# Antibody recognition of a YCII-related domain

The target was a YCII-related domain-containing protein from Bacillales.

Target sequence: MEQLEFLAIGKAKRENWLATMTPEEKAIMGKHLEYVRQMYAEGKVVLSGPCLDGAYGIIIYKAESAEDAQKFFENDPAVQTGVMDVELHPFKVGVMEGR

Starting antibody Fv, with heavy (HC) and light (LC) chains each numbered sequentially: VH: EVQLVQSGAEVKKPGESLKISCKGSGYDSPIFNIGWVRQMPGKGLEWMGMILHVNSDTRYSPSFQGQVTISADKSITTAYLQWSSLKASDTAMYYCARVVLGAESGFEFPWGQGTLVTVSS VL: DIVMTQTPLSSPVTLGQPASISCRSSQSLVAPVGINYLSWLQQRPGQPPRLLIYKASNRASGVPDRFSGSGAGTDFTLKISRVEAEDVGVYYCMQLLNRPGTFGGGTKVEIK

In silico complex, binder last:
């Protein structure tokens, strides 16, 4: 019954991606942000955010199983569209501020 | 319900150009990535390549790189497969299929009905 | 490319009897979280392919429970517990770890 943790990484496919996003890419990232906020409200996200240099962004999911974490990951529009190169890994939060 | 409808059968001569289409409908999300699959008469399935709708990135299987062009019209959820000069060996059934990345599974479902291309003198 | 090898090439089966199809990949199809990216497709005569099984063992929507998938890593199996006349066709395994993917050579299931 313990929650497991998983790291989702979304990597930019080109240099200067944040500064040069097309309108279509921006629209998908908007849907992505809505998804992440909804997942956070459901208690399924520990933290999320982008690298400010545009290299990648992360989401730390919490889930009861790898299968559940995979479902959370695969329902993300940013993953589904292929707008980023993405990975999902088992993870353990070792240290976190504010506990 | 998501459906893919392909353009009709084609009978062509060697050297002619051809562009066939795959139009999607019934989407409940903005995911319109399309892969193309060839099936030569009496043979198995071969992935030719795919296109990501969001940025028009294409990826070809090695044996098809440079042999065909995959493209999309982002305003009408339509993908295309195109030859500049057909050969008799291009005679085959061509299918499109929806691709949802990351899922690897549960969203890769509708296939188009197929487009038969016959290239003969 | 990841090479997919299916056996047998042809599987003649008596109605109501089981069929078993094997698929072997040249590389492991396991993602870091333990999910196997292996799908099974069915192509009935004169029809486009359709998805039967995804992630090695999950039935796609509308697929009867007489179809089941199993296996992990490099070795996978599709089973039909009781073959019906509508199950005649060619079955393909397909890896989706490296996109656009690759198919096995196919296995023809037919009624003898």

All structures and binding outcomes described here were predicted by computation rather than measured.

## 1. HC L101I and LC K55T

HC L101, in CDR-H3, made a backbone-to-backbone hydrogen bond with target Q80, and LC K55, in CDR-L2, formed a salt bridge with target E74. When both mutations were applied, predicted binding weakened, and the starting design remained the parent sequence. The mutant could not be placed reliably. Threonine's lack of charge or isoleucine's branching near the backbone may have been responsible.

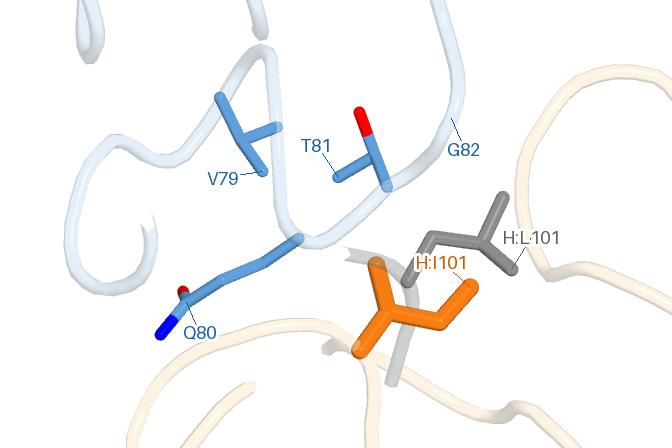
HC L101I, with the old side chain in gray, the new one in orange, and target V79, Q80, T81 and G82 in blue. The close-ups each come from a single predicted structure, whose polar contacts are dashed; the text counts only contacts that most of the models share.

## 2. HC V100S and L101D

HC V100 rested against target Q80, beside the backbone bond from HC L101. Making both residues polar was expected to weaken binding, and neither mutation was kept. No dependable complex emerged, but this stretch of CDR-H3 plausibly needed nonpolar side chains.

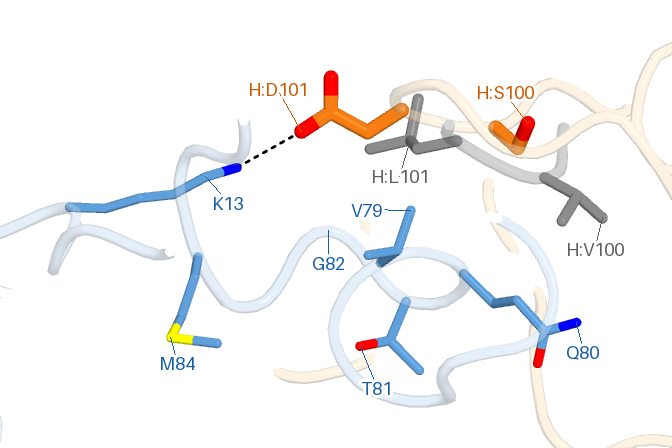
HC V100S and L101D with target K13, V79, Q80, T81, G82 and M84.

## 3. HC L52Y

HC L52, in CDR-H2, lay against G82 in a target loop. The change to tyrosine helped predicted binding and entered the parent sequence. The ring still covered that glycine, while HC N55 gained a hydrogen bond to its backbone and HC R59 a salt bridge with target D85. These additions apparently outweighed the loss of the HC L101 backbone bond.

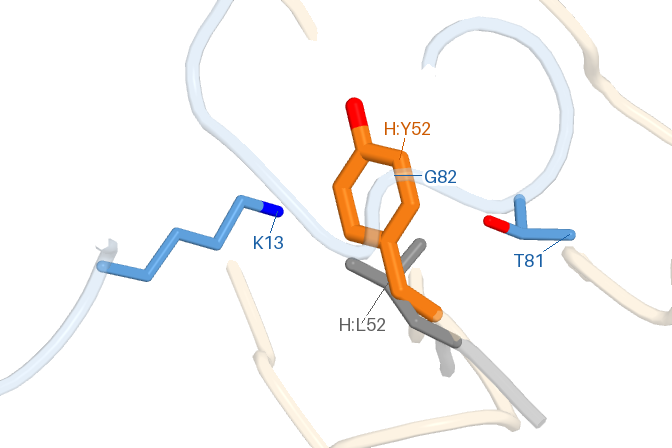
HC L52Y with target K13, T81 and G82.

## 4. HC Y52L, N55D and G102P with LC N58Y

HC Y52 and N55 both engaged target G82, HC G102 grazed target E74, and LC N58 had no consistent partner. Together the mutations were expected to improve binding, and all were carried forward, including the return to leucine.

HC D55 formed a salt bridge with target K13, despite lying near the like-charged target E25. HC P102 packed against target E74 and V79, and LC Y58 hydrogen-bonded to target E67. The HC L101 backbone bond returned, while the HC R59 salt bridge disappeared. Charge pairing and a proline-stiffened CDR-H3 may both have contributed, but their effects were not separated.

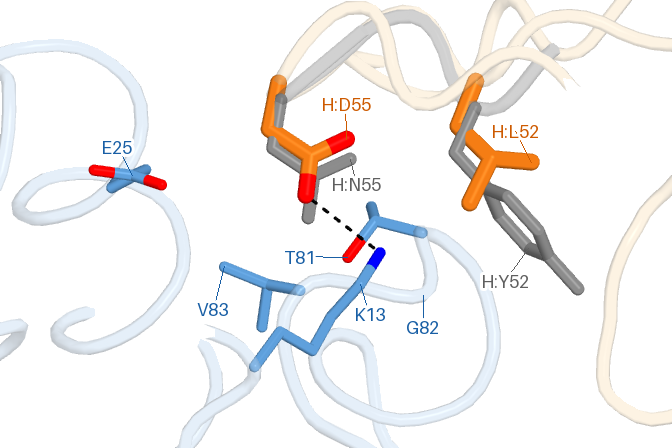
HC N55D and Y52L with target K13, E25, T81, G82 and V83.

## 5. HC H53V and LC I35N

HC H53, in CDR-H2, hydrogen-bonded to target E24, and LC I35, in CDR-L1, leaned on target Q70. With both replaced, modelled binding strengthened, and the mutant became the parent sequence. LC N35 made a backbone-mediated hydrogen bond with target Q70, whereas HC V53 had no lasting contact. This mutant alone could not show which mutation mattered.

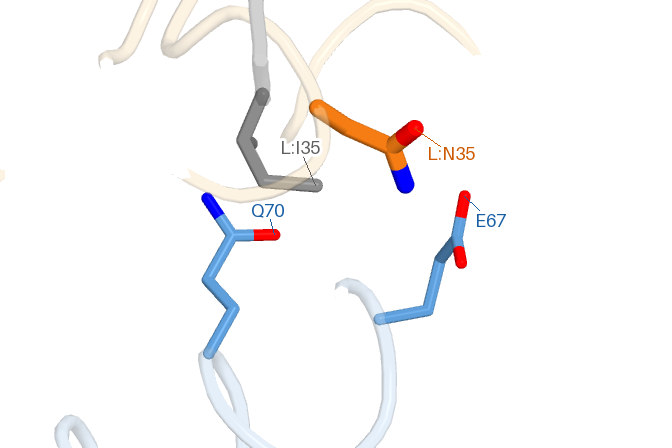
LC I35N with target E67 and Q70.

## 6. HC V53H

HC V53, which did not consistently touch the target, reverted to histidine while LC N35 stayed. The reversion was expected to weaken binding greatly, so valine was retained. No reliable arrangement was available to explain the loss, but the comparison suggested that valine had contributed to the gain in mutant 5.

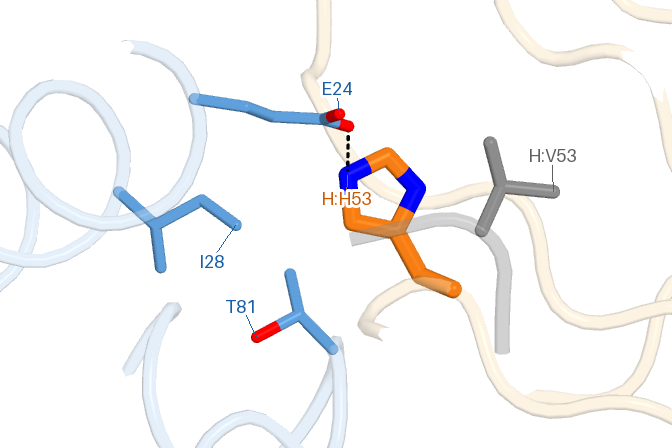
HC V53H with target E24, I28 and T81.

## 7. HC P30K, V54D, R59S and F107M

HC P30 touched target K31, and HC V54 nestled among target E25, I28, T81 and V83. HC R59 brushed target D85, while HC F107 covered target E74 and N75. The combined change hurt predicted binding severely and was discarded. The binding geometry was uncertain. Aspartate in a partly hydrophobic site beside a glutamate was a likely liability, although the other mutations could have shared the blame.

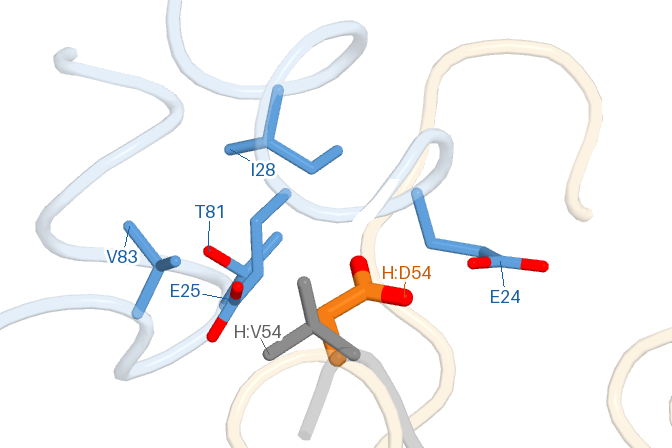
HC V54D, overlaid on the parent's pose, with target E24, E25, I28, T81 and V83.

## 8. HC D55G

HC D55 paired with target K13 while sitting close to target E25. When glycine was substituted, predicted binding fell sharply, and aspartate stayed. Glycine only skimmed target E25, and neighboring HC V54 lost its packing against target T81. The salt bridge was probably worth more than relief from the nearby repulsion, and glycine may also have loosened CDR-H2.

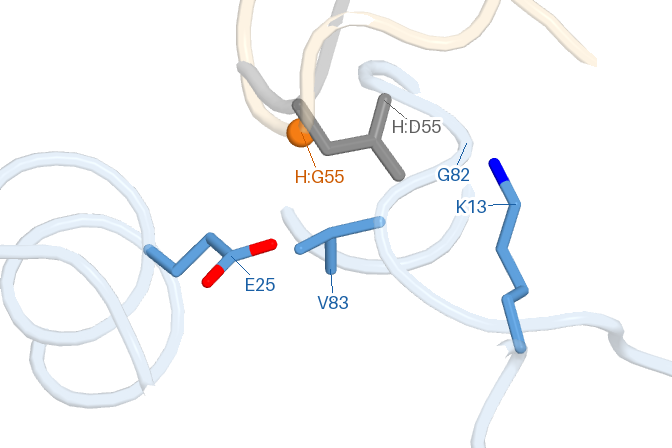
HC D55G with target K13, E25, G82 and V83.

## 9. LC A31Q

LC A31, in CDR-L1, made only glancing contact with target Q70. Glutamine was expected to improve binding and joined the parent sequence. It found no steady partner itself, but target Q70 gained packing from LC V33 and a hydrogen bond from LC K55, losing one from LC Y37. LC Y58 also settled against target E67, while LC V33 left target P90. The benefit therefore seemed indirect, arising from adjustments across the light chain.

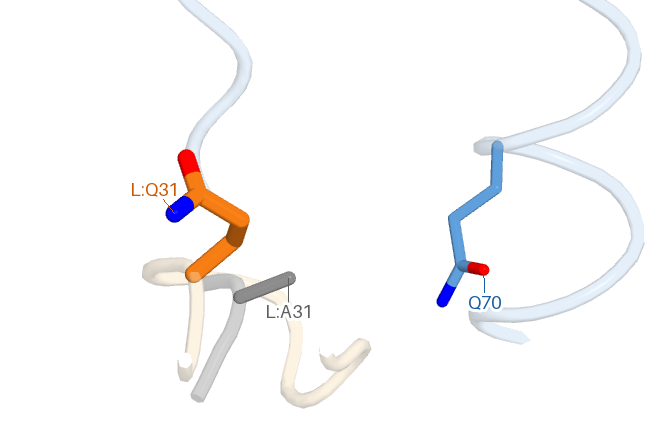
LC A31Q with target Q70.

## 10. HC V53H with LC Q31 present

HC V53 still lacked a regular target contact in the updated parent sequence. The change to histidine hurt predicted binding badly and was not adopted. Histidine made no persistent contact either, but HC R59 approached the like-charged target K13, and LC K55 lost its hydrogen bond to target Q70. Direct contacts did not explain the repeated preference for valine, which perhaps supported the shape of CDR-H2.

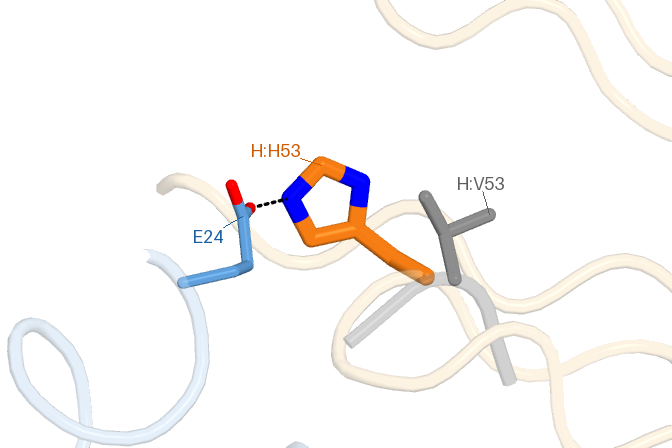
HC V53H with target E24.

## 11. HC V54T, L101I and F107M with LC K55H

HC V54 occupied the patch around target I28 and V83, HC L101 held target Q80, and HC F107 lay over target E74 and N75. LC K55 linked target Q70 and E74. When all four were mutated, computed binding weakened markedly, leaving the parent sequence unchanged. No trustworthy complex was obtained. The heavy-chain replacements roughly preserved size, so shape, polarity or the loss of lysine's charge may have mattered.

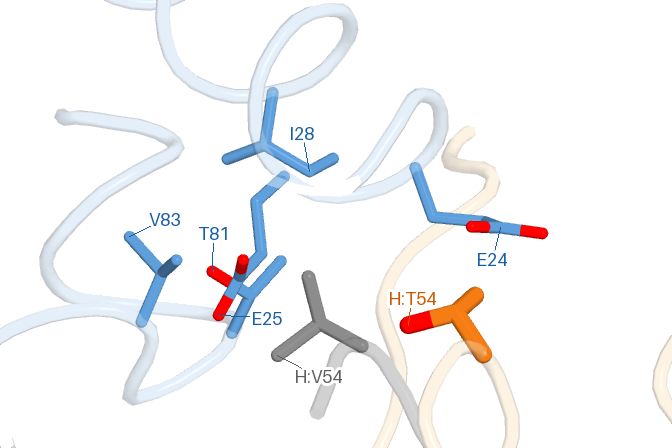
HC V54T, overlaid on the parent's pose, with target E24, E25, I28, T81 and V83.

## 12. HC D57A and LC K55R

HC D57 formed a salt bridge with target K13, and LC K55 bonded to target Q70 and E74. This pair of mutations was expected to weaken binding substantially and was dropped. The mutant's position on the target was unresolved. Alanine removed a charge partner, while arginine kept its charge in a bulkier form, and either could have caused the loss.

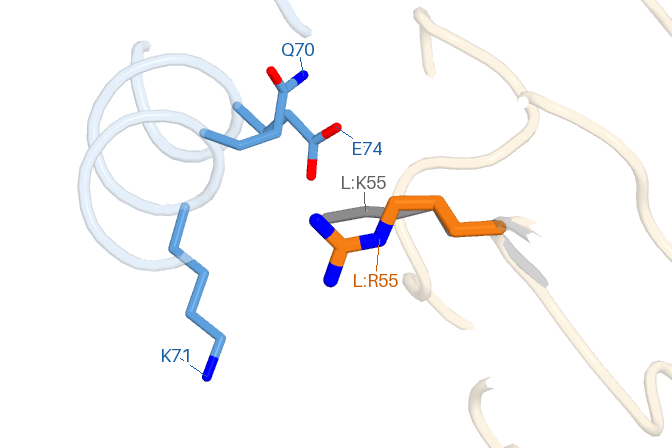
LC K55R with target Q70, K71 and E74.

## 13. LC Y37F

LC Y37, in CDR-L1, hydrogen-bonded to target E74. The change to phenylalanine hurt modelled binding, so tyrosine remained. Without its hydroxyl, the ring scarcely reached target Q70 and E74. LC V33 and K55 also lost interactions with target Q70, as did HC F107 with target N75. The hydroxyl thus appeared to organize both chains along this helix.

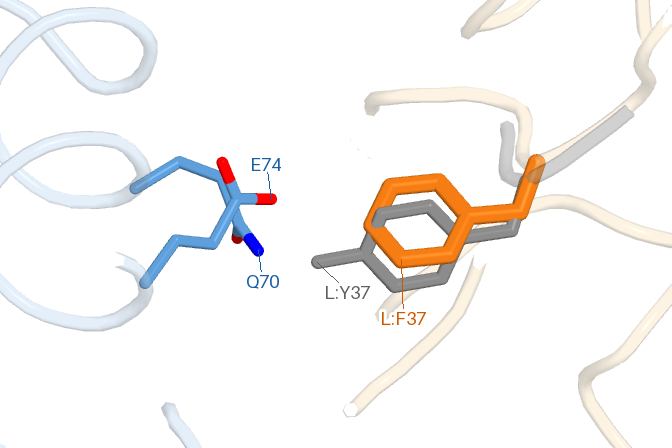
LC Y37F with target Q70 and E74.

## 14. HC F107N with LC N35Q, Y37H and Y58R

All four residues faced one target helix: HC F107 at E74 and N75, LC N35 at Q70, LC Y37 at E74, and LC Y58 at E67. When the mutations were applied, predicted binding declined, and none was kept. LC Q35 preserved its packing, and LC R58 gained a salt bridge with target E67. However, HC N107 disengaged and LC H37 lacked the bond to target E74. The new ion pair seemingly could not repay those losses.

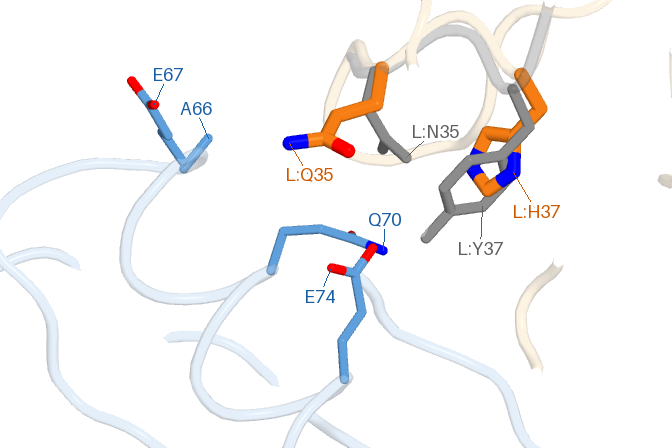
LC N35Q and Y37H with target A66, E67, Q70 and E74.

## 15. HC S105H and LC V33K

HC S105 sat against target E74, and LC V33 fitted among target F6, Q70, L88 and H89. The mutations were expected to weaken binding greatly, and the parent sequence stood. No well-defined complex resulted. Lysine may have been too long and too polar for the valine's site, or histidine may have crowded the target helix.

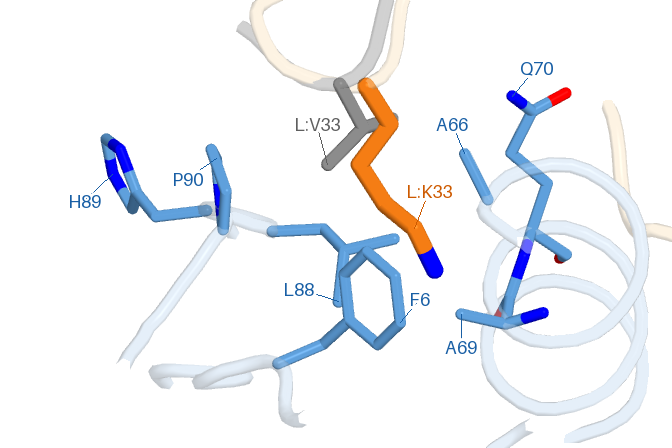
LC V33K, overlaid on the parent's pose, with target F6, Q70, L88, H89 and P90.

## What the predictions favored

Mutant 9 was the best design overall, with a confidently modelled interface and far better predicted binding than the start. It carried HC H53V, N55D and G102P with LC A31Q, I35N and N58Y.

Final sequence: VH: EVQLVQSGAEVKKPGESLKISCKGSGYDSPIFNIGWVRQMPGKGLEWMGMILVVDSDTRYSPSFQGQVTISADKSITTAYLQWSSLKASDTAMYYCARVVLPAESGFEFPWGQGTLVTVSS VL: DIVMTQTPLSSPVTLGQPASISCRSSQSLVQPVGNNYLSWLQQRPGQPPRLLIYKASYRASGVPDRFSGSGAGTDFTLKISRVEAEDVGVYYCMQLLNRPGTFGGGTKVEIK

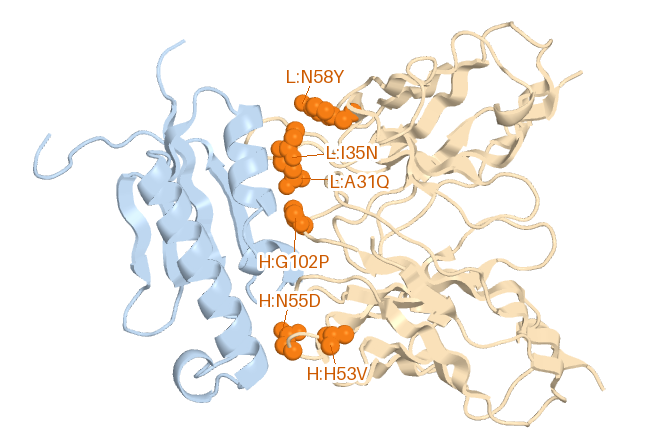
The final complex, with the target in pale blue, the antibody in pale orange, and side chains that differ from the start as orange spheres.

The predictions favored complementary charges at two sites. Target K13 was met by the acidic HC D55 and D57, and target E74 by the basic LC K55, with support from the hydroxyl of LC Y37. Single mutations confirmed the computed preference for HC D55 and LC Y37. Along the same helix, HC P102 and F107 supplied ring-shaped packing surfaces, and LC Y58 a hydrogen bond to target E67.

They also favored compact nonpolar side chains at HC V54, against target I28 and V83, and at LC V33, against target F6 and L88, with aliphatic HC V100 and L101 beside target Q80. These preferences rested on combined mutations and were less certain. Valine at HC 53 and glutamine at LC 31 were preferred even without steady contacts.

The changes to avoid, by these predictions, were histidine at HC 53, charge in either valine's packing site, removal of the acids facing target K13, and loss of the tyrosine hydroxyl facing target E74.